# Fitting a nanobody to a rhodanese-related sulfurtransferase

The surface this nanobody covers on a rhodanese-related sulfurtransferase from Actinomycetes includes a glycine-rich loop, hydrophobic helix faces, a charged patch and a proline-rich loop. All structures and binding effects here, however plausible, are predictions rather than measurements.

Target sequence: MTDREPNALDGLVNLRDLGGLPTEGEKTTRPGVLYRSDAPHAGDRVPEGMPQWPPKAVVDLRDTVEEEEREHPLAWSSSVHRIPVMEDLRSGAGRGTSLSLRALYEYLLDGASKRLLEVFRVAVDTEGPVLIHCAAGKDRTGVACALLMRAAGVRSDAVVADYVRTDRNMQHVLQRLDVSPVLPPGVEEAAVDELISAPAAAMEAVLARLDEHQGGAAGWLLAHGASRNEITRWQQRFLSTPE

Starting nanobody: QVQLQESGGGLVQAGGSLTLSCAVSGLKSSYIIVGWFRQAPGKEREFVAAILVRIGFTYYTDSVKGRFTISRDNAKNTVFLQMNSLKPEDTAVYYCAADRVFDASLVLAFTKDGYWGQGTQVTVSS

Predicted starting complex, target first:
């Protein structure tokens, strides 16, 4: 018991395979294609239960300075793609806007389209599992994964259900990040709870915005420079074949 | 090597205005949160306002909404707190704090590894 009690801090705590999700058709997503997680650290335990580990490629969505100078822990074994989705965002574009997860996610969709297209292309062009992560695997990762899942026709309720799974992992994520918030009296606790959680409503806003775009998420990708061939290849790669 | 340099405190009559400045150096990140906290005598330090510096998202405690504005100077990495319609209840030592954001959703989480200034006194007389 004491020897193999899981230690939440010695390995990834928000890792999952996005296989087996229902789509709007009869297909489901294939396991071993798209993974998501919190940030890997050197010395992390090798995870169990993944169809293939290490992944073929890693998409690291973090700001360059969040990585701190060190080689990515998976660079030895995986092709690492550094795609910092927030570095291209226009300075000051959020002026006058209250901070909320909804505002942030809409800002990512509007301002990071070039970087999100790069993420899509890595997923399309990799023959093997692709891991997408940021620091926590919640917000930047959630938006990127929602785009890719909706472009393949994963049902909106399944995308939301996957996103909210992060919520139960957030205590361990915060512990691994060594985050100890100093929130003196006067800060609204409800606003803080939203920001450290994975509320369904924040992801529903992302999906509404994608679904309202002409052609949905696939249309969004096309409008930002993807080809129809790339969309088709993604669907073929991510979705199970009909029986 | 991270340094926070506060300035702009002083004595002002009720209804008056002051601008506090916080110069942040040595913290190189696309995501820096800068906040102002205050501590009145005999009370705990309380949050006043914060800005996600590059993007410009802001957050205010209720007691200062509409009276205080947090902003930044793009060129100098300096954050300002414009305090208008000051009341005697605003009398406190005002502290600047800065931290790196580990995930965009953690912008209000000033961690134990965050940086704090020495404080500047604001006194509002009747």
């Amino acid at each position: 018991m004491t020897d193999r009690e899981p230690n939440a801090l010695d390995g990834l705590v928000n890792l999952r395979d996005l296989g087996g999700l229902p789509t709007e058709g009869e297909k489901t997503t294939r396991p071993g294609v798209l993974y998501r997680s919190d940030a890997p650290h050197a010395g992390d335990r090798v995870p169990e239960g993944m169809p293939q580990w290490p992944p073929k490629a890693v998409v690291d969505l973090r700001d360059t300075v969040e990585e701190e100078e060190r080689e990515h822990p998976l660079a030895w074994s995986s092709s690492v793609h550094r795609i910092p989705v927030m570095e291209d965002l226009r300075s000051g574009a959020g002026r006058g806007t209250s901070l909320s997860l909804r505002a942030l996610y809409e800002y990512l969709l509007d301002g990071a389209s070039k970087r999100l297209l790069e993420v899509f292309r890595v997923a399309v062009d990799t023959e093997g599992p692709v891991l997408i992560h940021c620091a926590a695997g919640k917000d930047r990762t959630g938006v990127a994964c929602a785009l890719l899942m909706r472009a393949a026709g994963v049902r909106s309720d399944a995308v939301v259900a996957d996103y909210v799974r992060t919520d139960r992992n957030m205590q361990h994520v915060l512990q691994r990040l060594d985050v100890s918030p100093v929130l003196p009296p006067g800060v609204e606790e409800a606003a803080v709870d939203e920001l450290i959680s994975a509320p369904a409503a924040a992801m529903e806003a992302v999906l509404a915005r994608l679904d309202e775009h002409q052609g949905g998420a696939a249309g969004w990708l096309l409008a930002h420079g993807a080809s129809r061939n790339e969309i088709t290849r993604w669907q073929q790669r991510f979705l199970s074949t009909p029986e | 090597q991270v340094q926070l340099q506060e300035s702009g405190g002083g004595l002002v009559q009720a209804g008056g205005s002051l601008t506090l400045s916080c110069a942040v150096s040595g913290l190189k990140s696309s995501y820096i949160i800068v906040g102002w906290f205050r501590q009145a005598p005999g009370k705990e330090r309380e949050f006043v306002a914060a800005i996600l510096v590059r993007i410009g998202f802001t957050y205010y405690t209720d007691s200062v909404k509409g009276r205080f504005t947090i902003s930044r100077d793009n060129a100098k990495n300096t954050v300002f707190l414009q305090m208008n319609s000051l009341k005697p209840e605003d009398t406190a030592v005002y502290y600047c704090a800065a931290d790196r954001v580990f995930d965009a959703s953690l912008v209000l989480a000033f961690t134990k590894d965050g940086y704090w200034g020495q404080g500047t006194q604001v006194t509002v007389s009747s």

Numbering is sequential along each chain, not by an antibody scheme. Every mutation is in the binder.

## Arg54 to Gly, Ile55 to Pro, Ala104 to Ile

In CDR2, Arg54 hydrogen-bonds to target Glu87 and Leu89, and Ile55 to target Ala93 and Gly94. In CDR3, Ala104 touches target Leu104. Is this trio an upgrade over the starting design?

Yes, a large predicted upgrade, and it becomes the running best. Gly54 gives up arginine's side-chain bonds, Pro55 adds a backbone contact with target Arg95, and Ile104 reaches target Met86 and Asp139. Loop shape and fuller packing may both contribute.

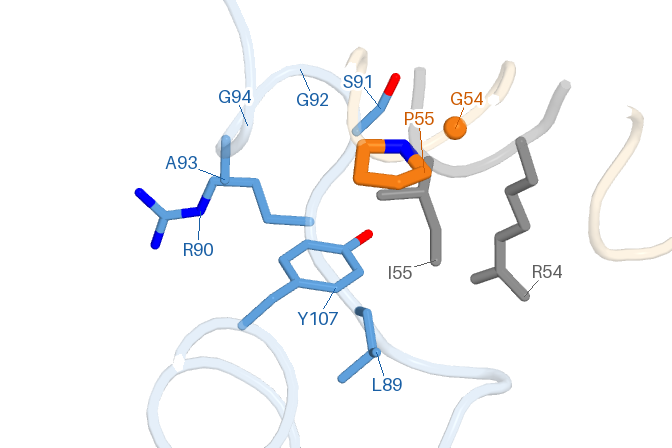
Ile55 to Pro and Arg54 to Gly, old side chains gray and new orange, with target Leu89 through Gly94 and Tyr107 in blue. The close-ups each come from a single predicted structure, whose polar contacts are dashed; the text follows the consensus of the predictions, so the two can differ.

## Gly56 to Gln

Gly56 in CDR2 only grazes target Gly94, Arg95 and Gly96. Is the glutamine variant an improvement or a regression?

A predicted regression. Gln56 hydrogen-bonds to target Arg95, but binder Pro55 loses its backbone contact with target Ala93. A side chain here may disturb how the loops meet.

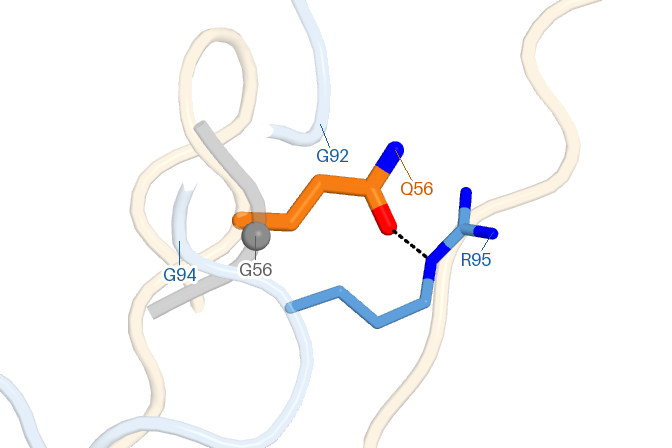
Gly56 to Gln beside target Gly92, Gly94 and Arg95.

## Ser30 to Arg, Leu108 to Ile, Ala109 to Leu

Ser30 in CDR1 brushes target Asp63 and Glu87. In CDR3, Leu108 rests against target Leu99 and Leu195, and Ala109 against target Pro181. Are these mutations likely to harm binding?

Yes, likely harmful. Arg30 bonds to the backbone of target Glu87, but both CDR3 positions lose their packing, which probably outweighs that gain.

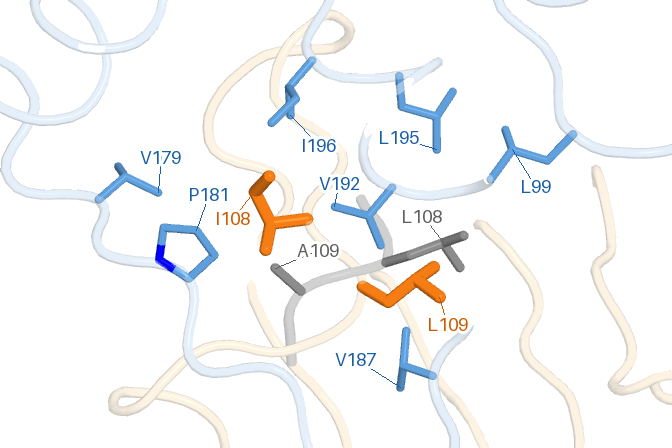
Leu108 to Ile and Ala109 to Leu near target Leu99, Pro181 and Leu195.

## Gly54 to His, Ser105 to Ile

Gly54's backbone bonds to target Ser91 and Gly92, while Ser105 in CDR3 hydrogen-bonds to target Lys138, Asp139 and Leu195. Does this pair cost us any binding?

Yes, the predicted loss is large. No reliable pose emerges, so contacts cannot explain it, though isoleucine lacks serine's hydrogen-bonding hydroxyl.

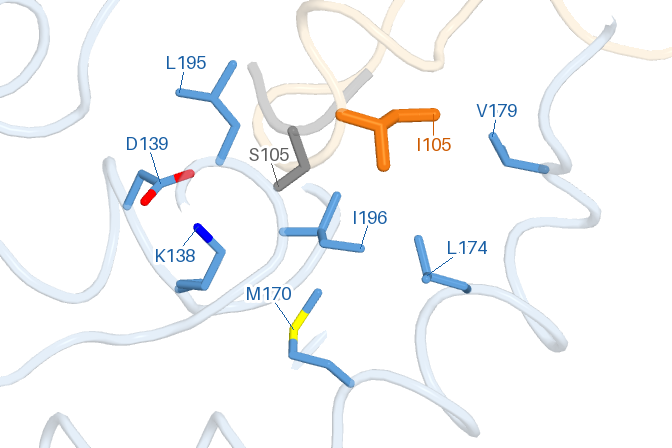
Ser105 to Ile among target Lys138, Asp139 and Leu195.

## Gly54 to Ser

Gly54 meets target Ser91 and Gly92 through its backbone. Is serine an upgrade over the running best?

No, it is a steep predicted downgrade, with no dependable placement. Arginine fit here alongside Ile55, so glycine's backbone freedom may matter especially next to Pro55.

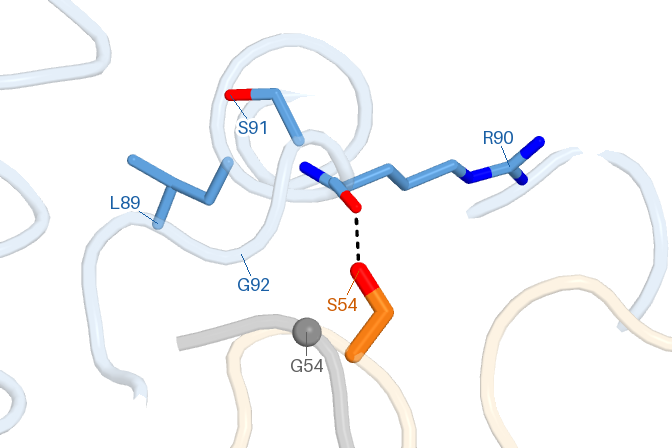
Gly54 to Ser beside target Leu89 through Gly92.

## Leu106 to Tyr, Phe110 to His

In CDR3, Leu106 nestles against target Leu174, Val179 and Pro181, and Phe110 skims target Val182 and Pro184. Is this variant an improvement or a regression?

A regression, as modelled. His110 gains a backbone bond to target Val182, but Tyr106 keeps only target Val179. Tyrosine may fit this hydrophobic patch poorly, although neither mutation is tested alone.

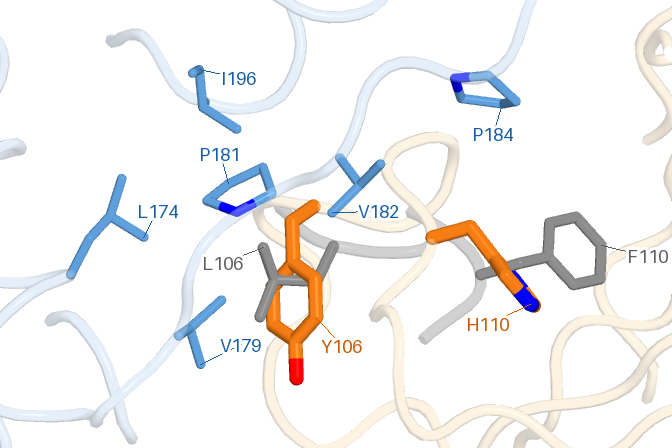
Leu106 to Tyr and Phe110 to His near target Leu174, Val179 and Val182.

## Phe57 to Trp

Phe57 in CDR2 sits among target Gly94, Thr97, Leu99, Ala103, Leu104 and Tyr107. Is tryptophan likely to harm binding?

Yes, likely very harmful. The binder's position becomes uncertain, perhaps because the larger ring overfills a snug pocket.

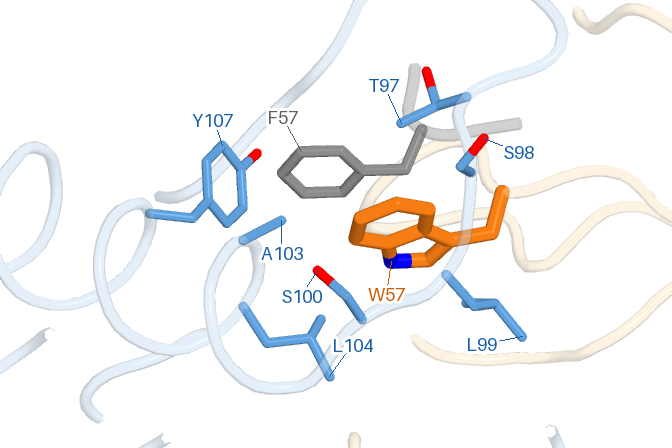
Phe57 to Trp among target Leu99, Ala103, Leu104 and Tyr107.

## Gly56 to Thr

Gly56 lies lightly against target Gly94 through Gly96. Does threonine cost us anything?

Yes, much of the predicted binding is lost, and no convincing pose remains. Together with the glutamine result, this suggests the position needs glycine's small size or flexibility.

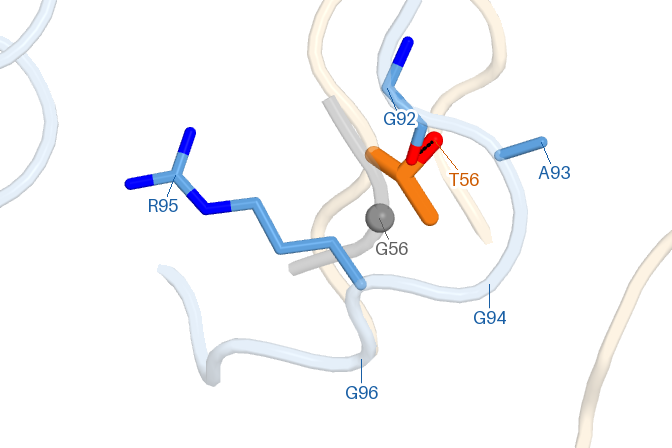
Gly56 to Thr beside target Gly92 through Gly96.

## Pro55 to Ile

Pro55 follows the target backbone from Ala93 to Arg95 and leans on target Tyr107. Is restoring isoleucine an upgrade?

No, it is a large computed downgrade. Ile55 keeps these partners except Arg95, and binder Ser105 loses target Leu195 and Ile196. This step isolates proline's value, which plausibly comes from holding CDR2 in shape.

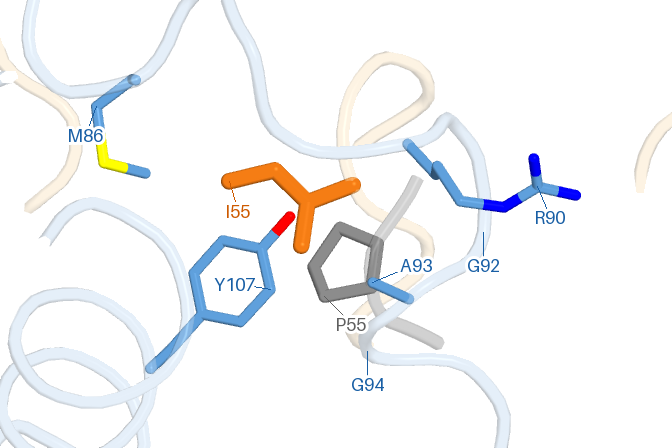
Pro55 to Ile near target Ala93, Gly94 and Tyr107.

## Leu108 to Tyr

Leu108 contacts target Leu99 and Leu195. Is the tyrosine variant an improvement or a regression?

A large predicted regression. Tyr108 keeps both partners, so its contacts do not explain the drop. Binder Phe47 and Ser105 lose some packing, hinting that the ring nudges the interface.

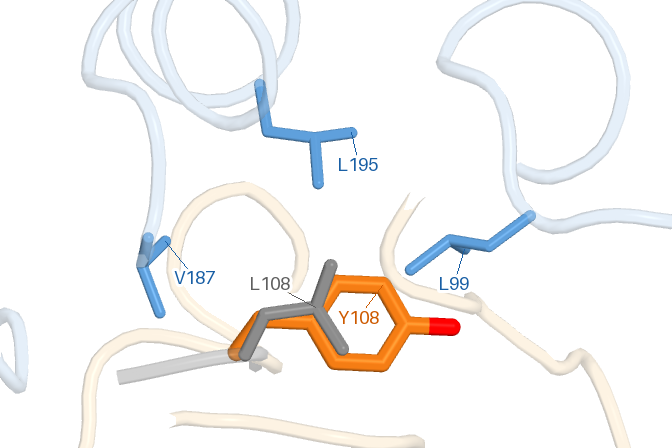
Leu108 to Tyr among target Leu99, Val187 and Leu195.

## Ala109 to Phe

Ala109 touches target Pro181 in the proline-rich loop. Is phenylalanine likely to harm binding?

No, likely beneficial, and it joins the running best. Phe109 keeps target Pro181 and reaches target Val192, apparently covering hydrophobic surface that alanine cannot. Leucine makes no steady contact here when paired with Ile108, so shape or context probably matters too.

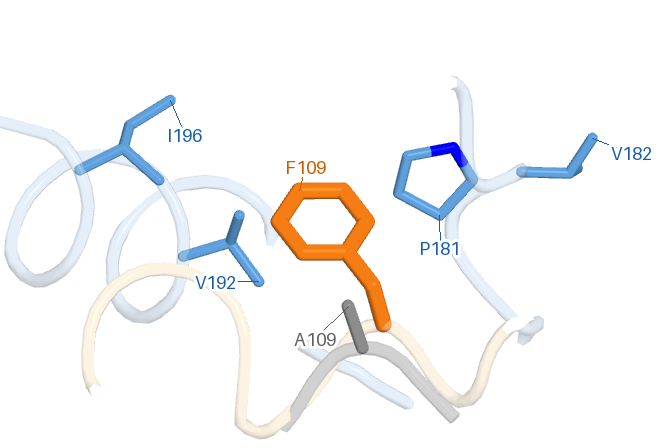
Ala109 to Phe near target Pro181, Val182 and Val192.

## Tyr31 to Asn, Ser105 to Asp

Tyr31 in CDR1 lies against target Met86 and Leu89. Ser105 hydrogen-bonds to target Lys138 and Leu195 and touches target Ile196. Does this pair cost us any binding?

Yes, a heavy loss is expected. Asn31 trades packing for a bond to the backbone of target Met86. Asp105 loses serine's bonds and sits beside target Asp139, so repulsion between the acids may contribute.

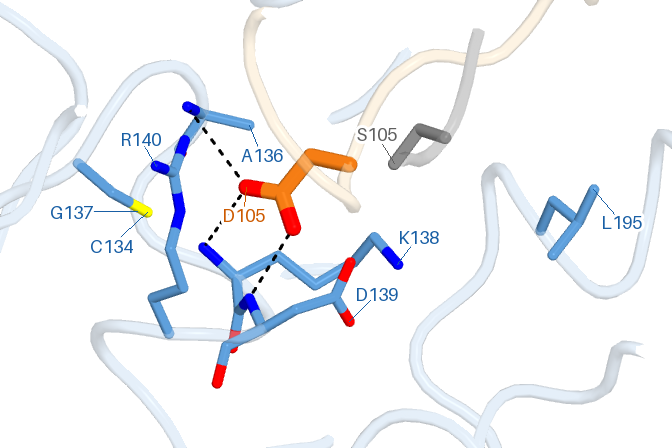
Ser105 to Asp near target Lys138, Asp139 and Leu195.

## Phe102 to Arg, Gly114 to Ala

In CDR3, Phe102 scarcely reaches target Ala135 and Arg140, and Gly114 has no lasting target contact. Is this pair an upgrade?

Yes, a predicted upgrade, and both mutations enter the running best. Arg102's backbone bonds to target Arg140, while Ala114 stays off the interface. The contacts explain little, and either mutation might act through loop shape.

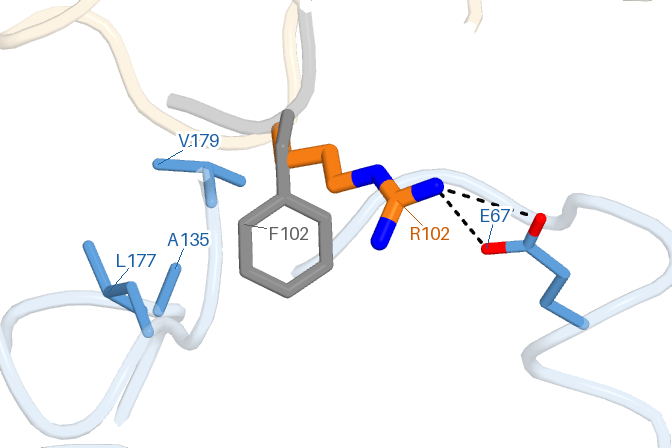
Phe102 to Arg near target Glu67, Ala135, Leu177 and Val179.

## Leu108 to Asn

Leu108 now fits between target Leu99, Val187 and Leu195. Is the asparagine variant an improvement or a regression?

A severe predicted regression. Asn108 merely brushes target Val182, and binder Tyr59 loses target Glu188 and Ala191. A polar amide seems ill suited to this hydrophobic cluster.

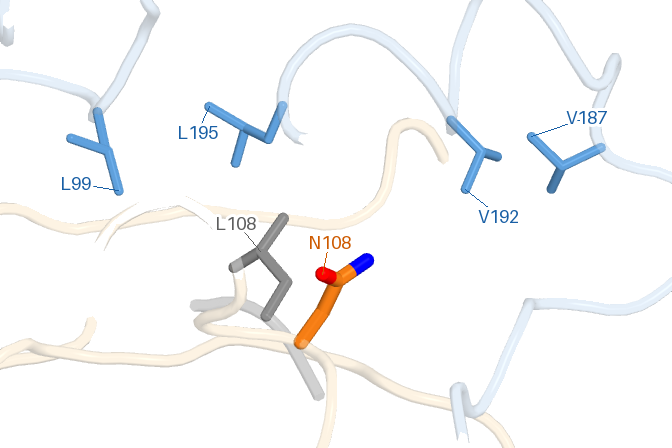
Leu108 to Asn among target Leu99, Val187 and Leu195.

## Ser30 to Glu, Tyr31 to Pro, Pro55 to Phe

Tyr31 rests on target Asp63 and Met86, which Ser30 only grazes. Pro55 meets target Gly94, Arg95 and Tyr107. Are these mutations likely to harm binding?

Yes, likely very harmful. The binder shifts: Glu30 finds no steady partner, Pro31 meets target Val65, and Phe55 moves to target Met86 and Arg90. Lost backbone pairing in CDR2 is one plausible cause.

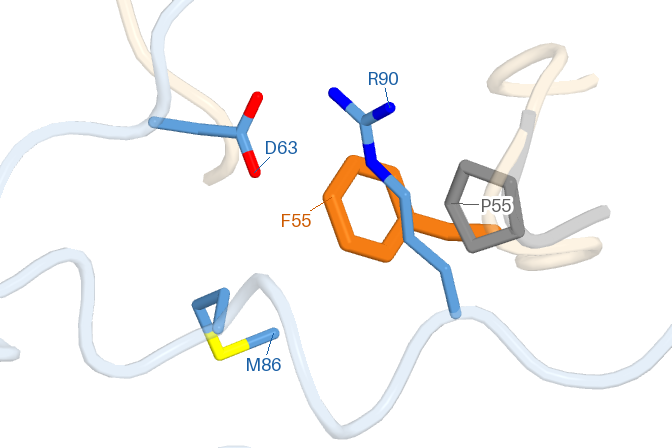
Pro55 to Phe near target Asp63, Met86 and Arg90, with the old binder laid onto the new pose.

## Pro55 to Glu, Tyr59 to Thr, Ile104 to Ala

Pro55 lies against the target's glycine-rich loop and Tyr107. Tyr59 in CDR2 contacts target Val187, Glu188 and Ala191, and Ile104 touches target Leu104 and Asp139. Does this trio cost us anything?

Yes, predicted binding falls sharply, leaving no trustworthy pose to inspect. All three mutations remove hydrophobic surface, but their effects cannot be separated.

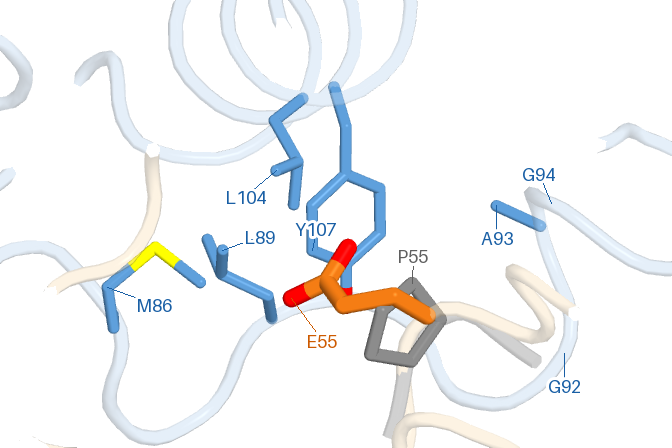
Pro55 to Glu near target Gly94 and Tyr107, with the variant laid onto the earlier design's pose.

## The resulting design

The overall best carries Gly54, Pro55, Arg102, Ile104, Phe109 and Ala114. It is predicted to bind far better than the start, with a confidently modelled interface.

Final sequence: QVQLQESGGGLVQAGGSLTLSCAVSGLKSSYIIVGWFRQAPGKEREFVAAILVGPGFTYYTDSVKGRFTISRDNAKNTVFLQMNSLKPEDTAVYYCAADRVRDISLVLFFTKDAYWGQGTQVTVSS

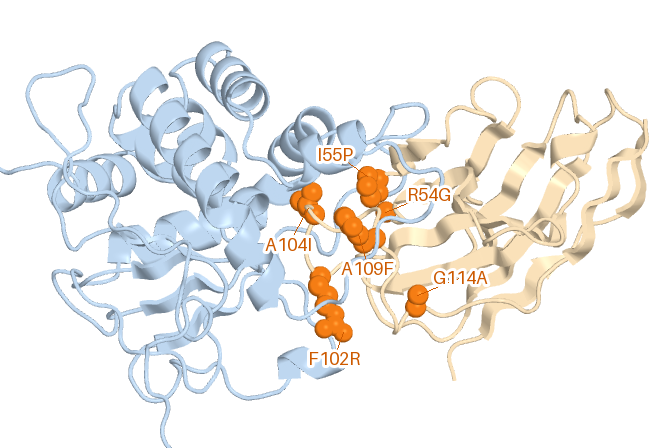
The whole final complex, with the target pale blue, the binder pale orange and side chains that differ from the start as orange spheres.

## What this target wants from a binder

The predictions favor Gly54, Pro55 and Gly56 running along the target's glycine-rich loop, followed by Phe57 in the pocket around target Leu99 and Tyr107. In CDR3 they favor closely fitting hydrophobic side chains: leucine at 108 and phenylalanine at 109. Hydrophobic Ile104 and Leu106, small polar Ser105, aromatic Tyr31 and Tyr59, and Arg102 with Ala114 also appear suitable, though that evidence comes from combined mutations.

They disfavor adding side chains at binder positions 54 or 56, replacing Pro55, enlarging Phe57, and making position 108 bulkier or polar. An acid at binder position 105, facing target Asp139, is probably best avoided too.